# A nanobody against the RNA-binding protein KhpA

Target, bacterial KhpA: MTTTSSGLVTMLETLVKAFVDHPDSVQASEGSRLDALVVELKVDPEDLGRVIGRQGRTARALRTLVGLAGQKTGKRIILQILE

Starting nanobody, numbered sequentially along the chain: QVQLQESGGGLVQAGGSLRLSCAASGSVSKDDEYGWYRQAPGKQRELLASIDGSGSTLYADSVKDRFTISRDNAKNTVYLQINSLKPEDTAVYYCNSLKPLSAVIALAYWGQGTQVTVSS

The two are predicted to dock like this:
Amino acid sequence: MTTTSSGLVTMLETLVKAFVDHPDSVQASEGSRLDALVVELKVDPEDLGRVIGRQGRTARALRTLVGLAGQKTGKRIILQILE
Amino acid sequence: QVQLQESGGGLVQAGGSLRLSCAASGSVSKDDEYGWYRQAPGKQRELLASIDGSGSTLYADSVKDRFTISRDNAKNTVYLQINSLKPEDTAVYYCNSLKPLSAVIALAYWGQGTQVTVSS
């Protein structure tokens, strides 16, 4: 099943909200790039390490899911995290 | 953290040129990517040009013949030369940087913007 860009944004937002301490602060949106599909993700600063840390389960899950979406759709997909 | 400060905007007549500057400070790296965006009132922010750590550039079709992005790593500064300006180029111009964490995840930072106004 092919995921659209709006479906991917919603899925990633929902996933992140499920794993962070401040889910109400999570915002995901489609971003602009010329050569890639971009999801912009904003999180509470206290949750930033959970989302970007190499050793965090959430960060590892996000990298895996974004990578699989890229393989399946054939598009380069970039998750941009706003500080 | 990376801080970005745009400058070089102003009022210019149609047909004129400006050079916008974006000074980057903080934990900057030669591998960071930069982009220039603009946003006119009531419109979505649009990407104009980007430059990666190797100096490779991309341009939106709407501006590729008139705009040139460049970077000076010694000064941690990114430039956007904007030529042959038209009234429809009037907007706030923003600098953005991406610090790659992996092949698919990056940290993004934004400047506060510089106003460009093109009079007819």

Every structure here is a computed model, and every gain, loss or lack of effect is an estimate rather than a measurement.

## The CDR3 strand and CDR2

The first mutant is A106I, in the nanobody's CDR3, where Ala106 makes backbone hydrogen bonds with the target's strand residues Leu79 and Ile81. Predicted binding is reduced, and the starting design remains the current lead. The complex cannot be modelled with confidence. Isoleucine usually suits a strand, but its branch next to the backbone may fit poorly here.

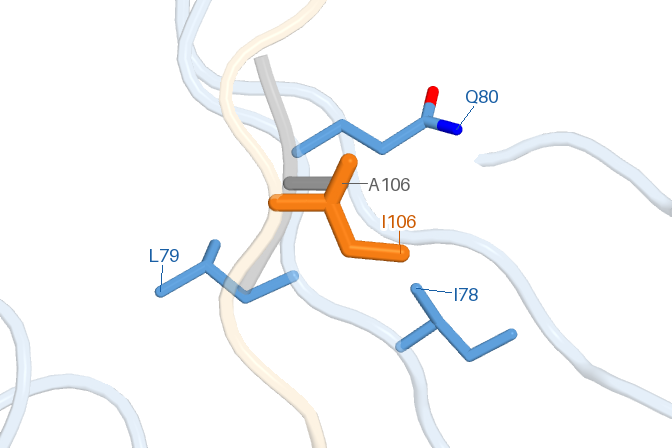
The A106I change beside target Ile78, Leu79 and Gln80, with the old side chain gray, the new one orange and target residues blue. Each close-up shows one of several predicted models, with close polar atoms joined by dashes; some don't hold up in repeat predictions, and the text doesn't count them.

Y109L changes a CDR3 tyrosine that lies against the target's terminal Glu83 and hydrogen-bonds to it. Predicted affinity is lower, and no reliable docking emerges. Leucine's side chain cannot donate a hydrogen bond, which probably makes it a poor neighbour for this acidic chain end.

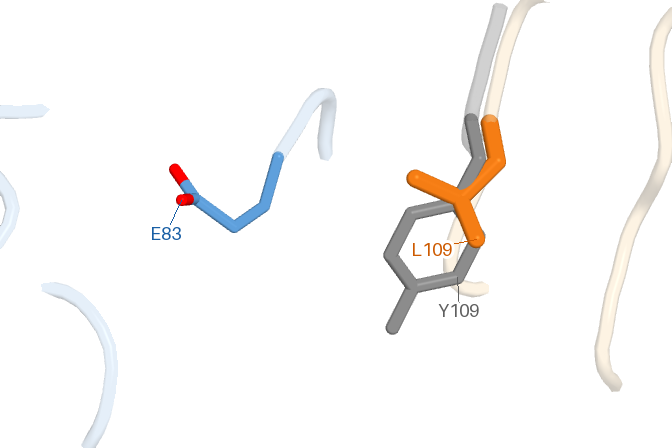
The Y109L change near target Glu83.

In CDR2, L58H replaces a leucine resting on the target's Asp35. Predicted binding is essentially unchanged, so the leucine stays. Histidine leans on the target's Leu34 instead, apparently trading one modest contact for another.

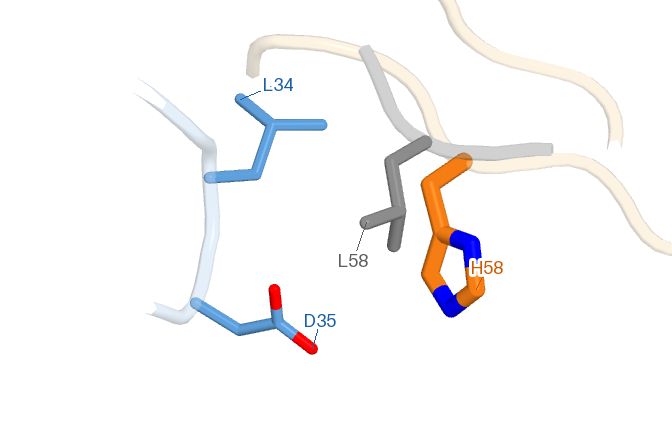
The L58H change with target Leu34 and Asp35.

A106Y returns to the alanine whose backbone pairs with target Leu79 and Ile81. Predicted binding is improved, and this mutant becomes the current lead. Tyr106 keeps the pairing, covers the target's Ile78 and hydrogen-bonds to its Arg76, while the nanobody's Ile105 picks up target Leu62. The ring probably helps by burying hydrophobic surface beyond alanine's reach. The Arg76 bond does not persist in later models, so it deserves less weight.

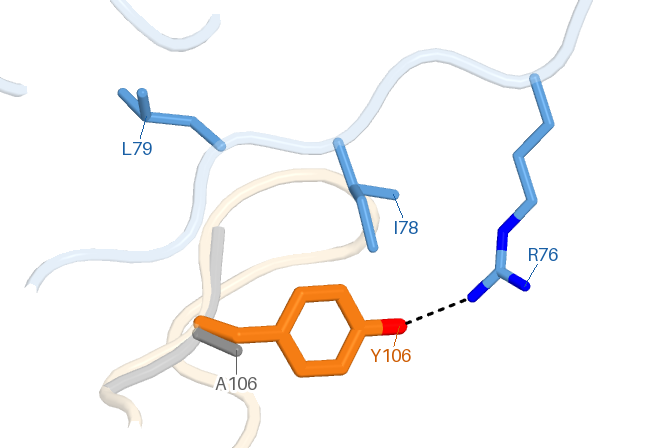
The A106Y change with target Arg76, Ile78 and Leu79.

## The CDR3 loop and its neighbours

L101S alters the CDR3 leucine that sits on Ile52, in a helix of the target. Predicted affinity falls sharply, and the nanobody's placement becomes uncertain. Serine is small and polar, so the likely cause is the loss of hydrophobic cover over Ile52.

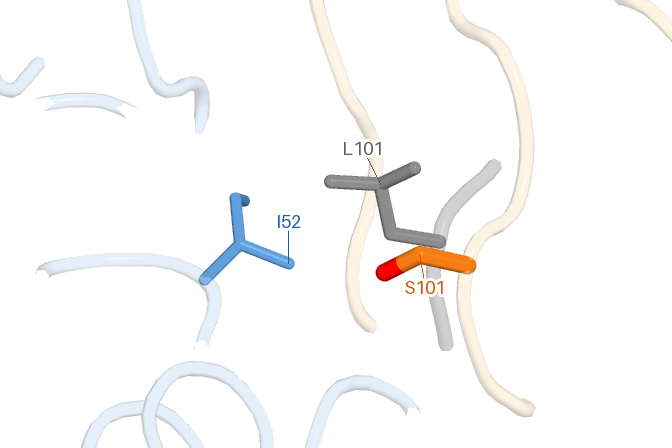
The L101S change near target Ile52.

Y106N+L107R+A108G changes a run of CDR3 residues. Tyr106 contacts target Arg76 and Ile78 and pairs with Leu79 and Ile81; Leu107 presses against Ile81, and Ala108 bonds to its backbone. Predicted binding is greatly reduced, with no dependable model of the complex. Losing the ring, putting a charge against Ile81 and loosening the strand with glycine could each contribute, and this mutant cannot separate them.

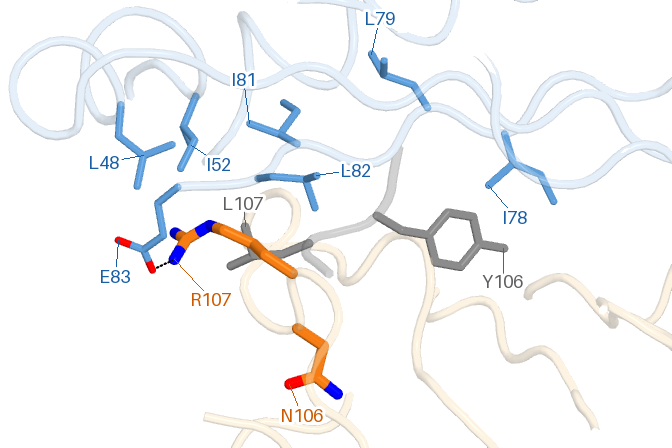
The L107R and Y106N changes with nearby target residues, including Leu48, Ile52, Ile78 and Ile81.

L58K revisits the CDR2 leucine lying against target Asp35. Predicted affinity is higher, and the change joins Tyr106 in the current lead. Lysine keeps the contact and adds a salt bridge to Asp35, while framework Leu47 gains a contact with target Ser32. A positive charge beside an acid is a plausible explanation, and would fit the indifferent result with histidine, which is mostly uncharged at neutral pH.

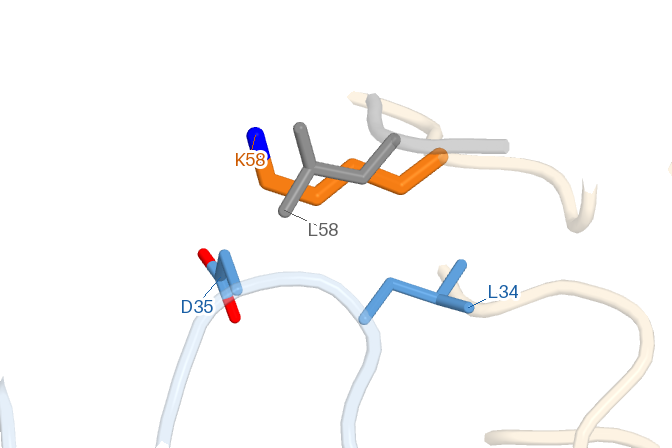
The L58K change with target Leu34 and Asp35.

A103W enlarges a CDR3 alanine that only grazes target Arg76. The result is reduced predicted binding, and the alanine is kept. Tryptophan makes no better contact, and the nanobody's Ile105 loses target Leu62. The bulk may disturb the loop, though the contacts give no clear cause.

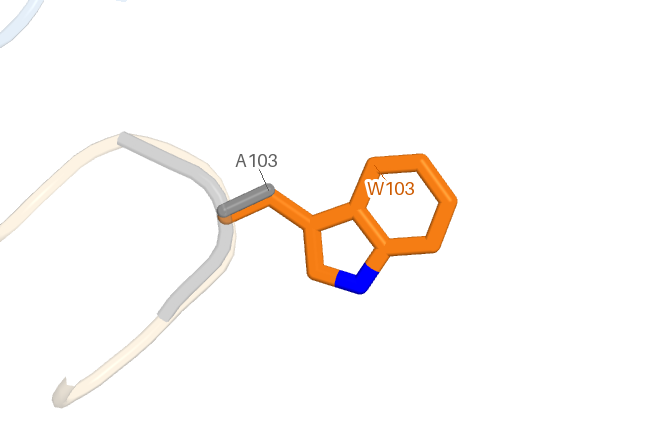
The A103W change, with no target residue close enough to be drawn.

V28T+V104Y+Y106P combines a CDR1 position that has no consistent target contact with two in CDR3. Val104 touches target Arg63 and Val66 and bonds to the Leu79 backbone, while Tyr106 covers Ile78 and pairs with Leu79 and Ile81. Predicted affinity is far lower, and the model settles on no trustworthy arrangement. Proline is a natural suspect because it lacks the backbone NH needed for pairing, but the other changes may share the blame.

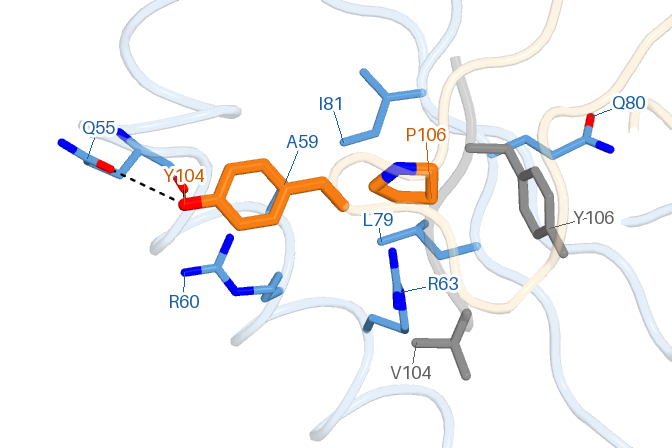
The Y106P and V104Y changes with nearby target residues, including Arg63, Leu79, Gln80 and Ile81.

Y106V changes only the tyrosine that lies over target Ile78 and pairs with the strand. Predicted binding is reduced, so Tyr106 stays. Valine retains the backbone bonds and touches target Ile78 and Gln80, but the nanobody's Ile105 loses target Leu62. Since the pairing survives, the side chain seems to be the issue: like isoleucine, valine branches early and offers no broad, flat face.

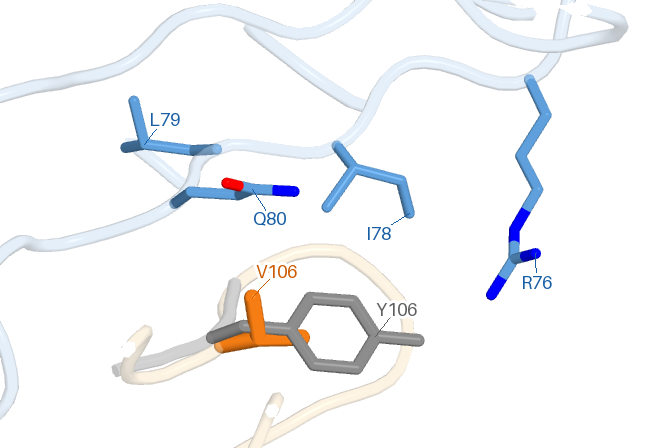
The Y106V change with target Arg76, Ile78, Leu79 and Gln80.

In E33I+I105N+Y106W, the changes fall on CDR1 Glu33, which forms a salt bridge with target Arg33; on Ile105, which nestles among target Leu62, Arg63, Leu79 and Ile81; and on Tyr106, over target Ile78. Predicted binding is reduced by a wide margin, and the binding mode is left unresolved. Removing a charge pair and making a hydrophobic anchor polar could both be costly, so tryptophan at 106 cannot be judged separately.

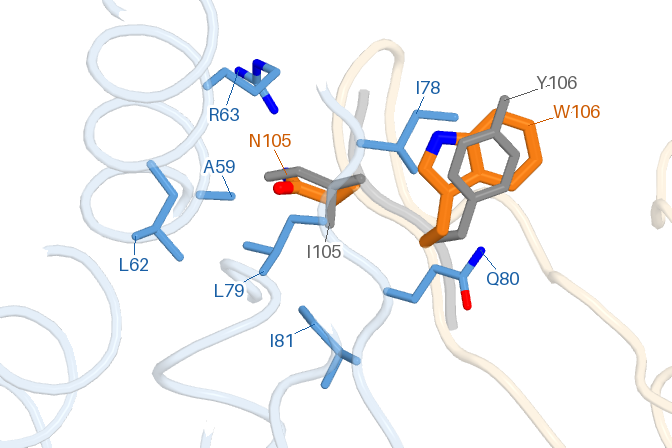
The I105N and Y106W changes, laid onto the earlier design's pose, with target residues including Leu62, Arg63, Ile78 and Ile81.

## Position 104, between the target's helix and strand

V104N replaces the valine that touches target Arg63 and Val66 and bonds to the Leu79 backbone. Predicted binding is greatly improved, making this the current lead. Asn104 keeps the backbone bond and adds a hydrogen bond to target Arg76. Its neighbours also shift: Ile105 exchanges target Leu62 and Leu79 for Ala59 and Arg60, and Leu107 reaches target Leu48, while framework Leu47 lets go of target Ser32. A compact hydrogen-bond acceptor probably suits this arginine-flanked spot, though the repacking may contribute too.

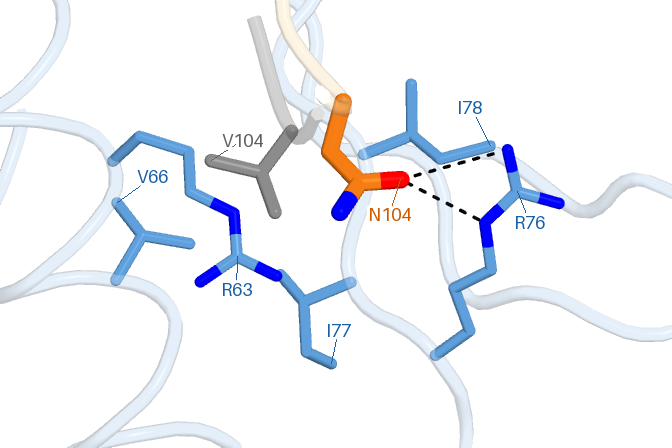
The V104N change with target Arg63, Val66, Arg76, Ile77 and Ile78.

N104Y then changes that asparagine, with its bonds to target Arg76 and Leu79. Predicted affinity drops steeply, and Asn104 is retained. Tyrosine makes neither bond and merely brushes target Gly67 and Ile77. The nanobody's Ile105 loses target Ala59 and Arg60, and its Ala108 loses target Leu82. The ring appears too large to sit here without displacing the strand.

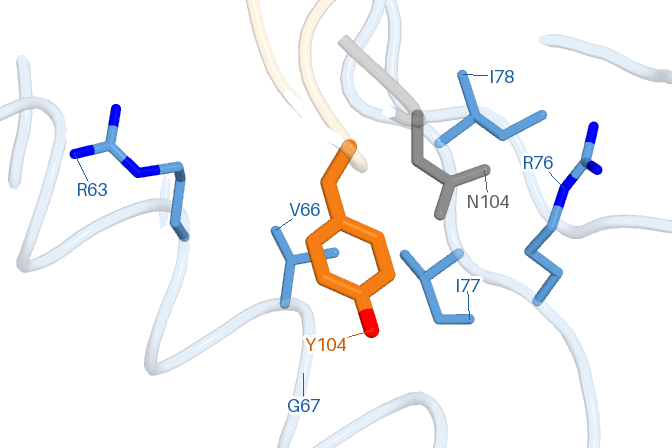
The N104Y change with target residues including Arg63, Gly67, Arg76 and Ile77.

## Around target Arg33 and along the paired strand

L98F changes a CDR3 leucine that rests against target Gln80. Predicted affinity comes out lower, and the leucine stays. Phenylalanine keeps Gln80 and also reaches target Arg33, so the contacts alone do not explain the loss.

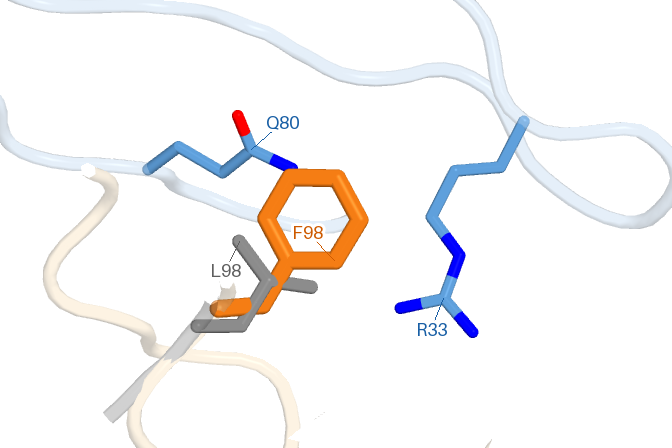
The L98F change with target Arg33 and Gln80.

S50E+L101M+Y109R changes CDR2 Ser50, which hydrogen-bonds to target Arg33, together with Leu101 on target Ile52 and Tyr109, which bonds to target Glu83. Predicted binding is improved, and all three changes enter the current lead. Glu50 lies against target Arg33 and Leu34, forming a salt bridge with the former and a hydrogen bond to the latter's backbone. Met101 still covers Ile52, and Arg109 bonds to the Glu83 backbone. Elsewhere, Leu98 gains target Arg33 and Asn104 gains target Arg63 and Ile78, while Leu107 loses target Leu48. The new charge pair is an appealing explanation, but no mutant isolates it.

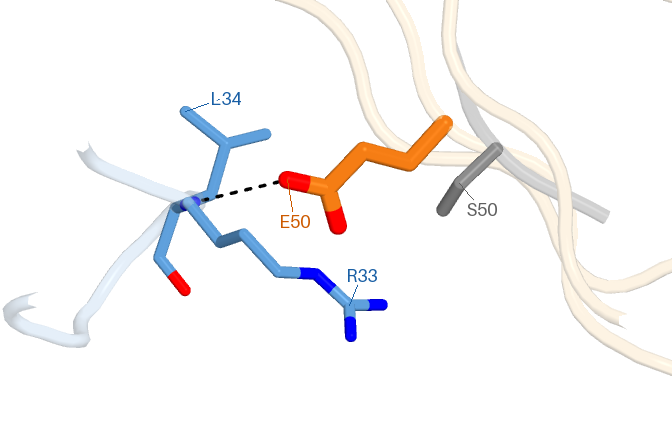
The S50E change with target Arg33 and Leu34.

Y106V is tried in this new background, where Tyr106 still covers target Ile78 and pairs with Leu79 and Ile81. Predicted binding is again reduced, and the tyrosine remains. Valine keeps the pairing and touches target Ile78 and Gln80, but the nanobody's Asn104 loses Ile78. A neighbour has lost a contact in both backgrounds, suggesting that the ring also helps seat the adjoining loop.

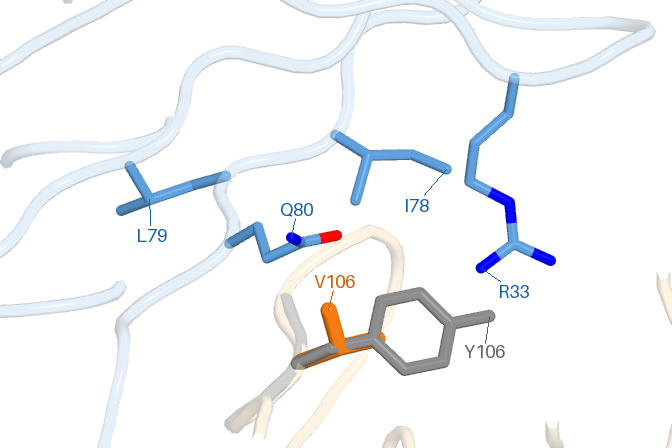
The Y106V change with target Arg33, Ile78, Leu79 and Gln80.

N104E puts an acid in place of the asparagine that contacts target Arg63, Arg76 and Ile78 and hydrogen-bonds to Arg76 and the Leu79 backbone. Predicted binding is about the same, so Asn104 is kept. Glutamate preserves the contacts and turns the Arg76 bond into a salt bridge. An acceptor for the arginine seems sufficient, with any benefit of charge perhaps offset by the cost of shedding water.

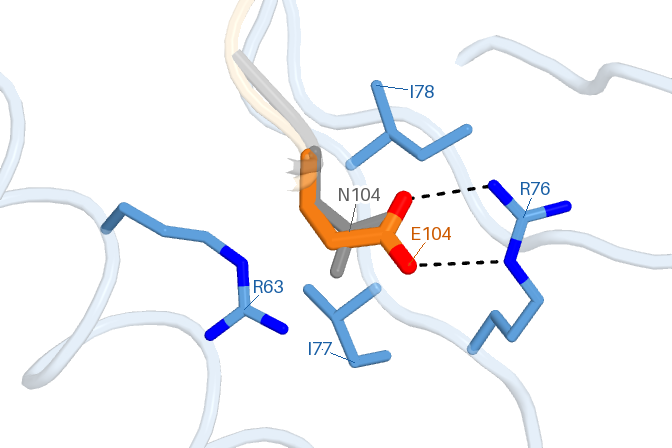
The N104E change with target Arg63, Arg76, Ile77 and Ile78.

## The assembled interface

The best design is S50E+L58K+L101M+V104N+A106Y+Y109R. Its predicted affinity is far higher than the starting nanobody's, and its interface is modelled with confidence.

Final sequence: QVQLQESGGGLVQAGGSLRLSCAASGSVSKDDEYGWYRQAPGKQRELLAEIDGSGSTKYADSVKDRFTISRDNAKNTVYLQINSLKPEDTAVYYCNSLKPMSANIYLARWGQGTQVTVSS

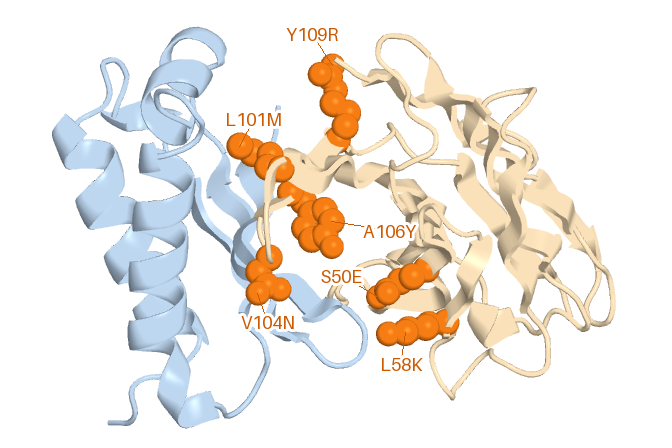
The whole final complex, with the target pale blue, the nanobody pale orange and the side chains that differ from the start as orange spheres.

## What KhpA wants from a binder

The predictions favor a CDR3 that pairs as a strand with the target, the backbones of binder residues 104, 106 and 108 bonding to target Leu79, Ile81 and Glu83. On that strand, they favor tyrosine at 106 over target Ile78, and an acceptor for target Arg76 at 104, either asparagine or glutamate. Hydrophobic side chains accompany the pairing: leucine or methionine at 101 on target Ile52, Ile105 against the helix at Ala59, Arg60 and Arg63, and Leu107 on target Ile81. The last two were changed only in combinations, so their individual importance is inferred.

Around this core, the models favor polar partners: binder Glu33 and Glu50 for target Arg33, and a hydrogen-bond donor at 109 for target Glu83, although neither acid was tested alone. Lysine is preferred at 58, but in the final model it rests on target Leu34 without the Asp35 salt bridge, so that bridge may be dispensable.

The predictions argue against valine or isoleucine at 106, serine at 101, leucine at 109, and large rings at 98, 103 and 104. Proline or glycine in the paired strand looks risky on chemical grounds, though each appeared only alongside other changes.